# Substitutions in a minibinder against an Actinomadura YCII-related protein

The target was a YCII-related domain-containing protein from Actinomadura.

Target sequence: MLHLLRMEYTRTEQEATPHIPEHIEFLKRHHAAGTFLVSGQTVPSTAGGLIIAAGVDRAGIERVLVEDPFVRAGVGRYTITTVAPRRVHPDIAALLDREGAPPATS

Starting binder sequence: MSLKEKIKKAIELAEKYPDSNGKYLEFFKSMYKVAGEISKADEEYLEKAFDILLNEYLEEIKKNQ

Backbone model:
Amino acid sequence: MLHLLRMEYTRTEQEATPHIPEHIEFLKRHHAAGTFLVSGQTVPSTAGGLIIAAGVDRAGIERVLVEDPFVRAGVGRYTITTVAPRRVHPDIAALLDREGAPPATS
Amino acid sequence: MSLKEKIKKAIELAEKYPDSNGKYLEFFKSMYKVAGEISKADEEYLEKAFDILLNEYLEEIKKNQ
């Protein structure tokens, strides 16, 4: 299963700014674990961010997201879209294979 | 000057000229803990946050002059 984790600010982007150091650590931890495959801000950044995750079920990813300091501080929330991939580019398929997944980038 | 050195100077400044509730000192200390231990892309993200909060701090202590 692939999860699209859409983060939206519940207040302003500026109000999230003080929580960015802890948010970076949260992202780093889950990228190192291999659960987060991609993360980034929208363009423009005011619309929030997106994380692409795999290797856990829906309940598992919900538990991961409550760790986000943006969620804990009430400055962000997630909408989760879970998909069963039907067509996958070959280079992505190797990444989604948990035994073949590349190491997390730091 | 590295981002970590810039943050350290902001900590020293905030210790000398405290804001009314000490929140900017806490923000700078939190940034200092992660700076130098993160990727270049995360350093750029952190630096943007630091620049915003430093400017807010400087505006805050100007009002108190």

All structures and effects described here were computed, with designs compared by interface score, and none was measured experimentally.

## Round 1: position 53

Substituting L to F at position 53, in the binder's third helix, had a negative predicted effect, and the starting design remained the current lead. L53 had packed against target T17 and P18, whereas the variant could not be placed reliably on the target. The rigid aromatic ring may have fitted this spot less well than leucine.

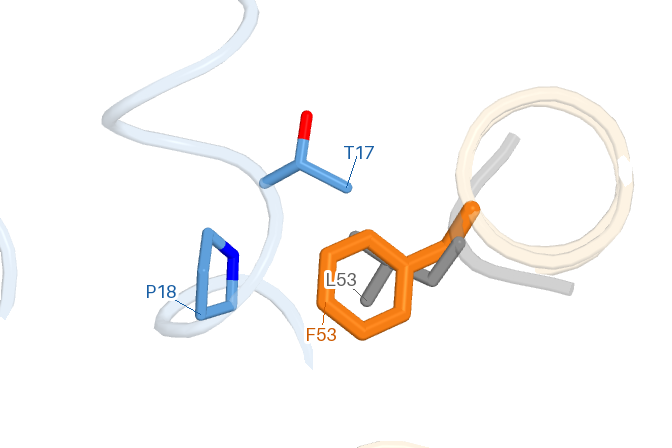
L to F at binder position 53 beside target T17 and P18, with the old side chain in gray, the new one in orange and target residues in blue. These views use one predicted model apiece and draw its polar contacts as dashes; the text counts only contacts that most of the models share.

## Round 2: positions 34, 45 and 49

The combination of V to M at position 34, Y to F at position 45 and A to T at position 49 ranked far lower and was dropped. Binder V34, in the second helix, had contacted target P21 and E25. In the third helix, binder Y45 had covered target I20, I24 and Q41, and binder A49 had met target I20. No dependable binding mode emerged, and the loss could not be assigned to one substitution.

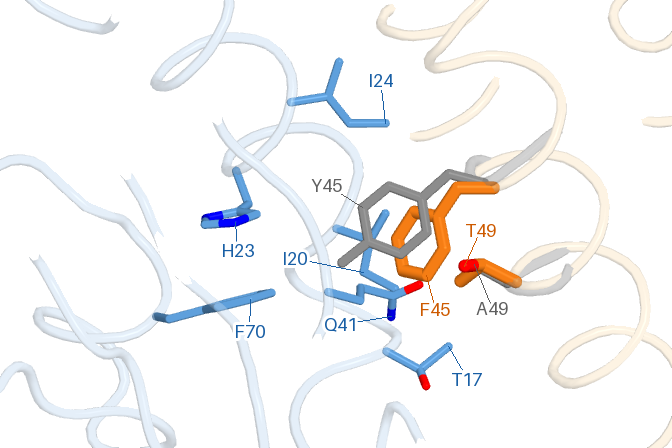
Y to F at position 45 and A to T at position 49, laid onto the earlier pose, with target T17, I20, I24 and Q41.

## Round 3: position 46

Replacing L to I at position 46 gave a design inferior by the score, which was not kept. Binder L46, in the third helix, had rested on target P21 and I24, and the variant's placement was uncertain. Isoleucine is equally hydrophobic but branches closer to the backbone, so shape probably mattered here.

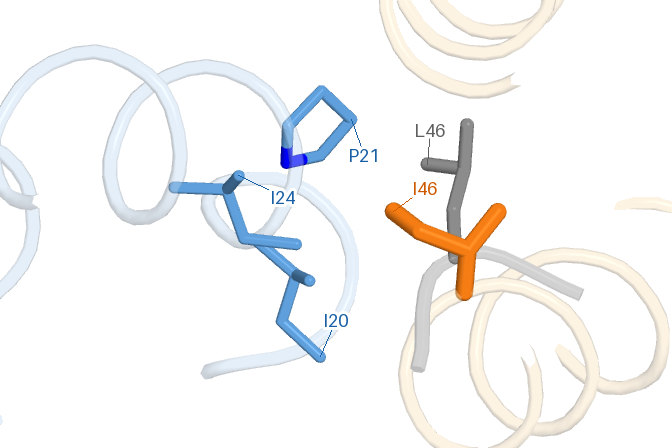
L to I at position 46, with target I20, P21 and I24.

## Round 4: position 49

The predicted effect of A to G at position 49 was positive, and this variant became the current lead. Binder A49 had packed on target I20, while G49 only grazed target T17 and I20. Binder Y45 gained contact with target H23, and binder K48 formed a hydrogen bond to target S45. Binder L53 lost target T17 and P18, and binder E37 lost a backbone hydrogen bond to target K28. Glycine usually destabilizes helices, but removing the methyl group may have let this helix settle better against the target.

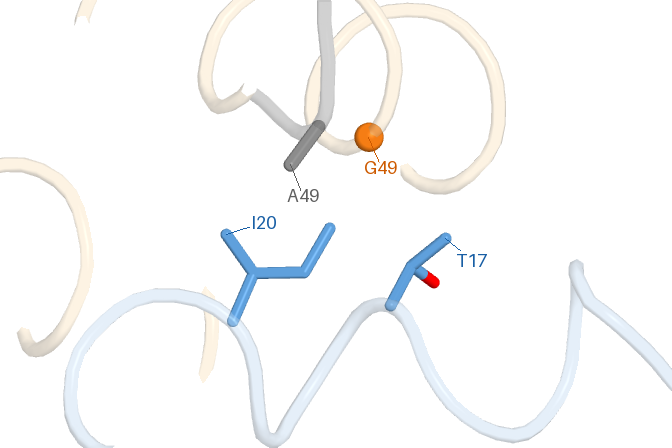
A to G at position 49, with target T17 and I20.

## Round 5: positions 45 and 48

Together, Y to E at position 45 and K to R at position 48 ranked far below the current lead and were discarded. Binder Y45 had packed on target I20, H23, I24 and Q41, and its helical neighbor K48 had made a salt bridge with target E13 and a hydrogen bond to target S45. The variant had no credible pose. A carboxylate on that largely nonpolar patch was a plausible cause, although arginine may have contributed.

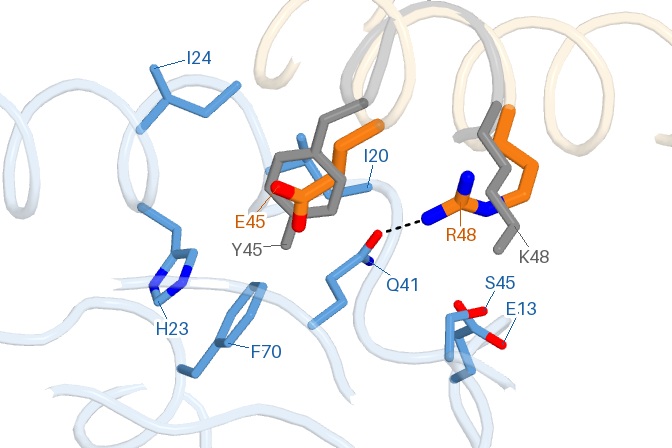
Y to E at position 45 and K to R at position 48, with target E13, I20, I24, Q41 and S45.

## Round 6: positions 45 and 56

A strongly negative predicted effect followed Y to D at position 45 with E to D at position 56, so the current lead stood. The complex could not be modelled with confidence. Binder E56, further along the third helix, had only brushed target Q14. Suspicion therefore fell mainly on position 45, where a short, charged side chain replaced the ring covering target I20 and I24.

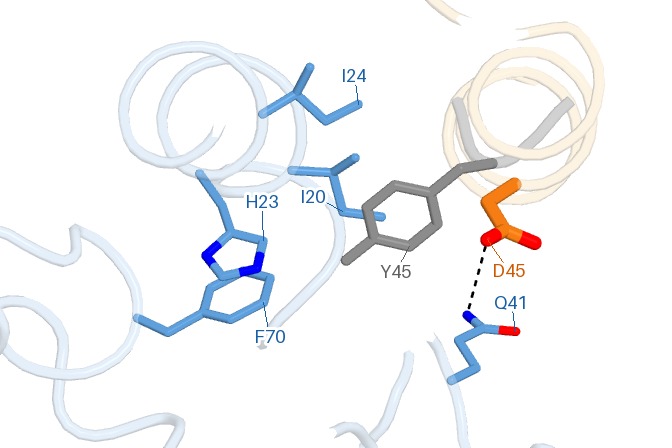
Y to D at position 45, with target I20, H23, I24 and Q41.

## Round 7: position 45

On its own, Y to F at position 45 ranked lower and was not retained. Binder F45 kept target I20 and Q41 and reached target F70, but lost target H23 and I24. Binder L53 regained target P18. The tyrosine hydroxyl may have helped orient the ring, although no hydrogen bond was identified for it.

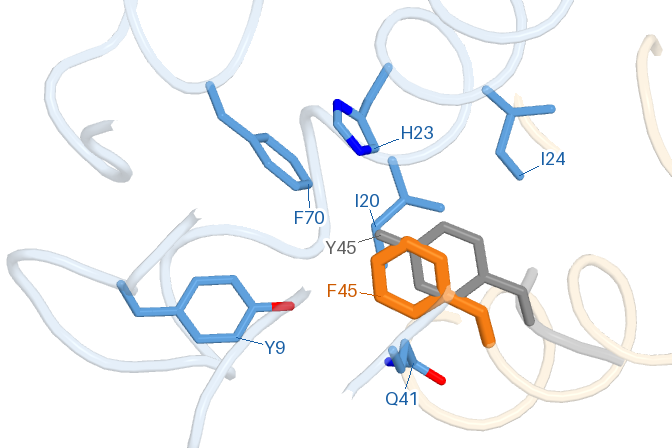
Y to F at position 45, with target I20, H23, I24, Q41 and F70.

## Round 8: positions 30, 49 and 52

The variant with S to E at position 30, G to L at position 49 and I to R at position 52 was far inferior by the score and was set aside. Binder S30, in the second helix, had lightly touched target P21 and E22, and binder I52, in the third, had packed on target Q14 and T17. No reliable complex was obtained. Repulsion near target E22, crowding at binder position 49 and loss of the isoleucine packing were all possible causes.

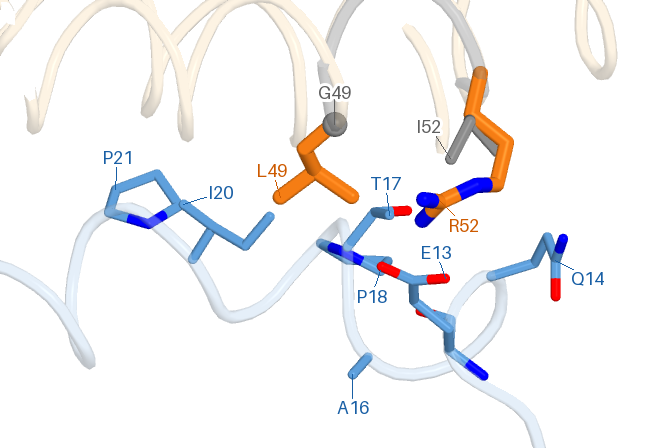
G to L at position 49 and I to R at position 52, laid onto the earlier pose, with target Q14, T17 and I20.

## Round 9: position 56

With E to F at position 56, the design ranked higher and became the current lead. Binder F56 packed against target Q14, which the glutamate had scarcely reached. Binder M31 also gained target T17, and binder I52 gained target E13. The ring probably extended the interface by offering a broad surface to the glutamine side chain.

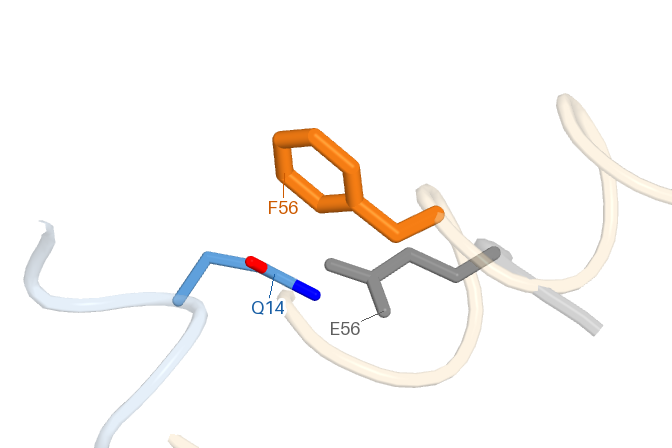
E to F at position 56, with target Q14.

## Round 10: positions 27, 31 and 37

Combining F to W at position 27, M to Y at position 31 and E to S at position 37 had a positive predicted effect, and all were carried forward. In the binder's second helix, W27 packed on target P18 as F27 had. Y31 preserved the methionine's packing on target T17 and P21 and added a hydrogen bond to the T17 backbone. Binder S37, in a loop, just reached target K28, whereas E37 had lacked a steady contact.

Elsewhere, binder S30 packed on target P21 and binder L46 on target I24, while target E13 gained a salt bridge from binder K48 and lost contact with binder I52. The new hydrogen bond was a plausible contributor, but no substitution was isolated.

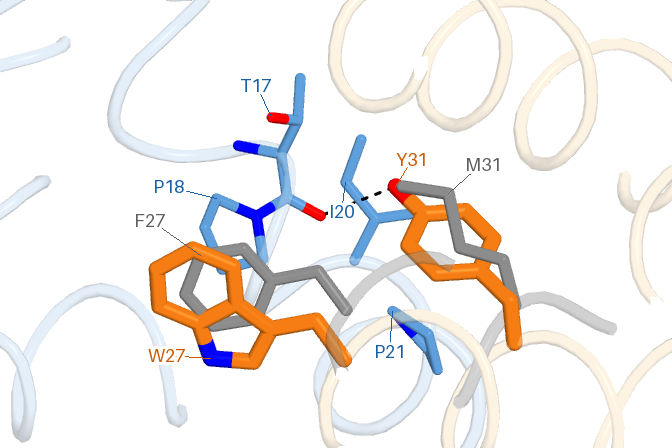
F to W at position 27 and M to Y at position 31, with target T17, P18 and P21.

## Round 11: positions 27 and 45

Pairing W to I at position 27 with Y to Q at position 45 proved inferior by the score, leaving the current lead in place. Binder I27 still met target P18, but binder Q45 held only target I24 and Q41, giving up I20 and H23. In the binder's loop, I38 lost target I24 and S37 gained a backbone hydrogen bond to target K28. Reduced nonpolar coverage may explain the decline, with either substitution potentially responsible.

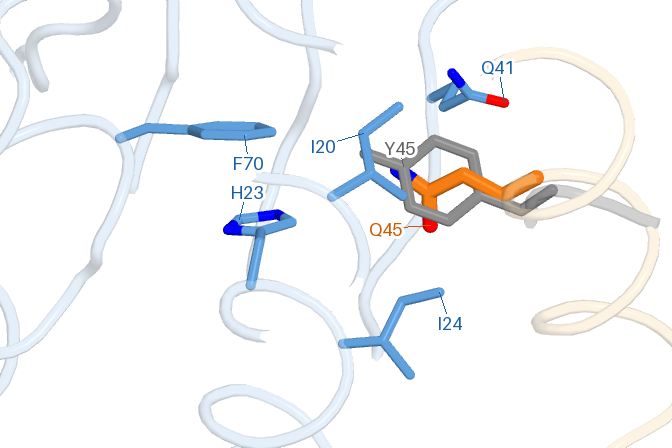
Y to Q at position 45, with target I20, H23, I24 and Q41.

## Round 12: positions 34 and 38

The design carrying V to I at position 34 and I to V at position 38 was superior by the score and took over as the current lead. Binder V34 had packed only on target P21, whereas I34 also reached target I24 and E25. Binder V38 made just glancing contact with target I24 and K28, where I38 had packed, and the salt bridge from binder K48 to target E13 disappeared. Moving bulk from the loop to the helix seemed to outweigh these losses, though the substitutions were not tested separately.

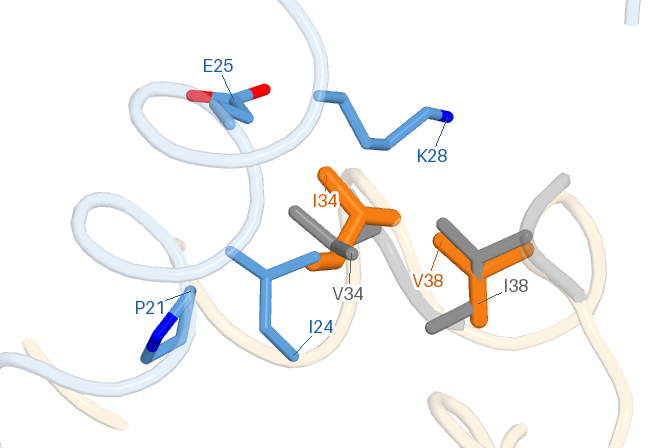
V to I at position 34 and I to V at position 38, with target P21, I24, E25 and K28.

## Round 13: position 31

The substitution Y to E at position 31 ranked far lower and was rejected. Binder Y31 had packed on target P21 and hydrogen bonded to the backbone of target T17, and the variant found no convincing position on the target. Glutamate lacks the ring and cannot ordinarily donate a hydrogen bond to a backbone carbonyl, which may account for the result.

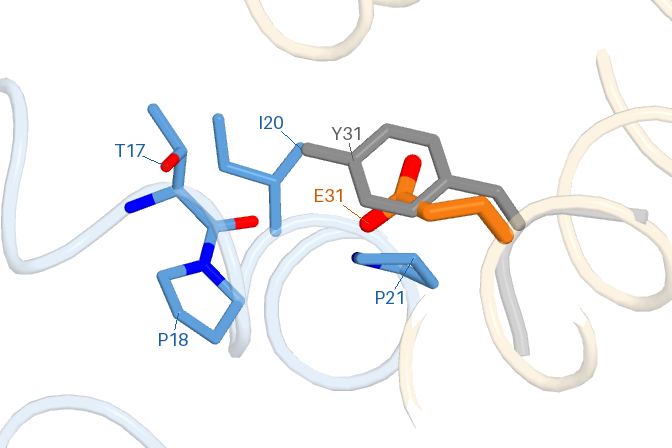
Y to E at position 31, laid onto the earlier pose, with target T17, P18, I20 and P21.

## Round 14: positions 9, 34 and 48

For K to L at position 9, I to K at position 34 and K to R at position 48, the joint predicted effect was negative, and none was kept. Position 9, in the binder's first helix, had no steady target contact before or after. Binder K34 kept target P21 and formed a salt bridge with target E25, but lost target I24 and lay near the like charge of target K28. Binder R48 lost the hydrogen bond to target S45 and merely skimmed target Q41. The new salt bridge apparently did not offset these costs.

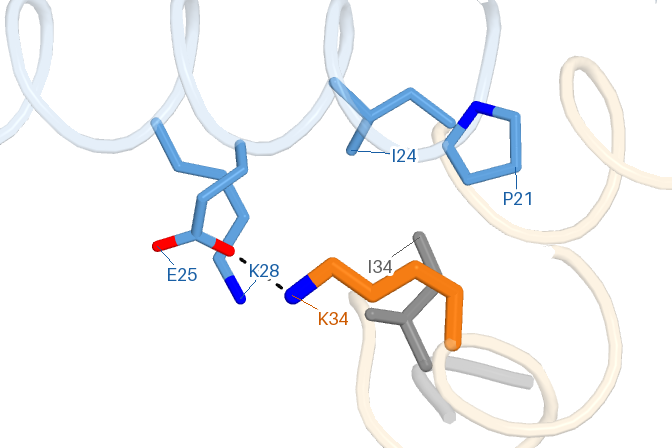
I to K at position 34, with target P21, I24, E25 and K28.

## Round 15: position 27

Exchanging W to Y at position 27 left the ranking essentially unchanged, and the current lead kept W27. Both binder residues packed on target P18. Aromatic faces often stack well against proline, and either ring seemed sufficient here.

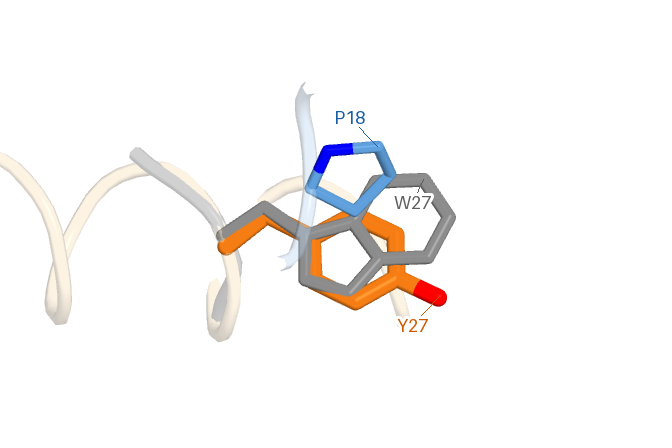
W to Y at position 27, with target P18.

## Round 16: position 31

The predicted effect of Y to K at position 31 was strongly negative, and tyrosine was retained. No trustworthy pose replaced the one in which binder Y31 engaged target T17 and P21. Because both charges had now fared poorly, the site appeared to prefer an uncharged side chain able to pack on the proline.

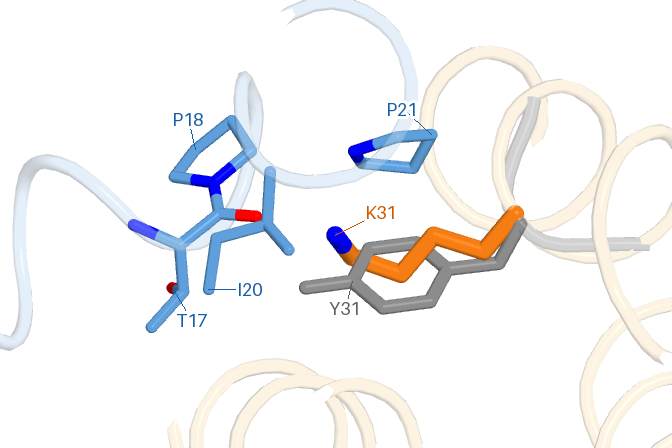
Y to K at position 31, laid onto the earlier pose, with target T17, P18, I20 and P21.

## Round 17: positions 48 and 49

Introducing K to L at position 48 with G to K at position 49 made the design far inferior by the score, and the current lead was unchanged. Binder L48 lost the hydrogen bond to target S45 and had no steady partner. Binder K49 packed on target T17 and I20 and formed a salt bridge with target E13, yet binder D42 and Y45 lost target I24, and binder L46 lost target P21. The long side chain may have wedged the helix away, although the loss at position 48 could also have mattered.

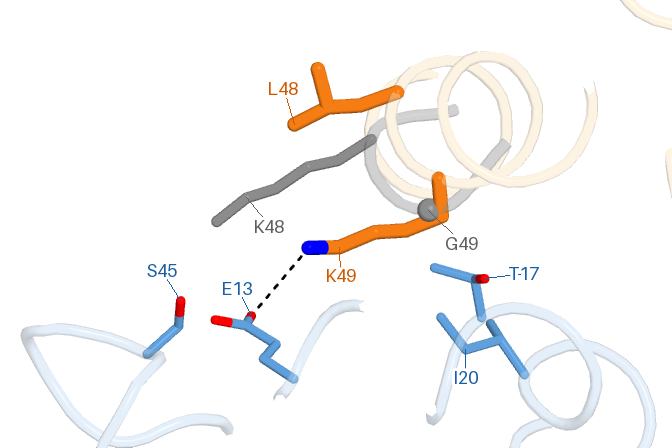
K to L at position 48 and G to K at position 49, with target E13, T17, I20 and S45.

## Final design

The best design came from round 12 and carried the substitutions from rounds 4, 9, 10 and 12. It ranked far higher than the start, and its interface was predicted with confidence.

Final binder sequence: MSLKEKIKKAIELAEKYPDSNGKYLEWFKSYYKIAGSVSKADEEYLEKGFDILLNFYLEEIKKNQ

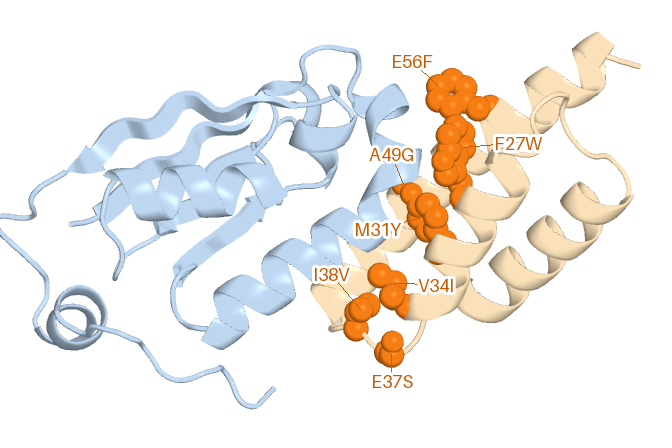
The whole final complex, with the target in pale blue, the binder in pale orange and side chains that differ from the start as orange spheres.

## What the predictions favored

The predictions favored close, largely nonpolar packing of the binder's second and third helices against target T17, P18, I20, P21 and I24. On the second helix, this meant an aromatic residue at position 27 over target P18, with tryptophan and tyrosine about equal. Tyrosine at position 31 packed on target P21 and hydrogen bonded to the target T17 backbone. Isoleucine at position 34, introduced together with valine at 38, spanned target P21, I24 and E25.

On the third helix, the favored residues were tyrosine at position 45 against target I20, H23, I24 and Q41, leucine at 46 and glycine at 49. Phenylalanine at position 56 covered target Q14, and leucine was preferred to phenylalanine at 53, although that comparison was made only in the starting design. Binder S30, D42 and I52 added packing, and binder K48 hydrogen bonded to target S45, but none of these was varied alone.

The predictions argued against charge at binder position 31, any of the tested replacements for binder Y45, and isoleucine at 46. Larger residues at 49 and lysine at 34 also appeared unfavorable, though they were tested only alongside other substitutions. New salt bridges to target E13 or E25 did not rescue designs that gave up packing on target I24.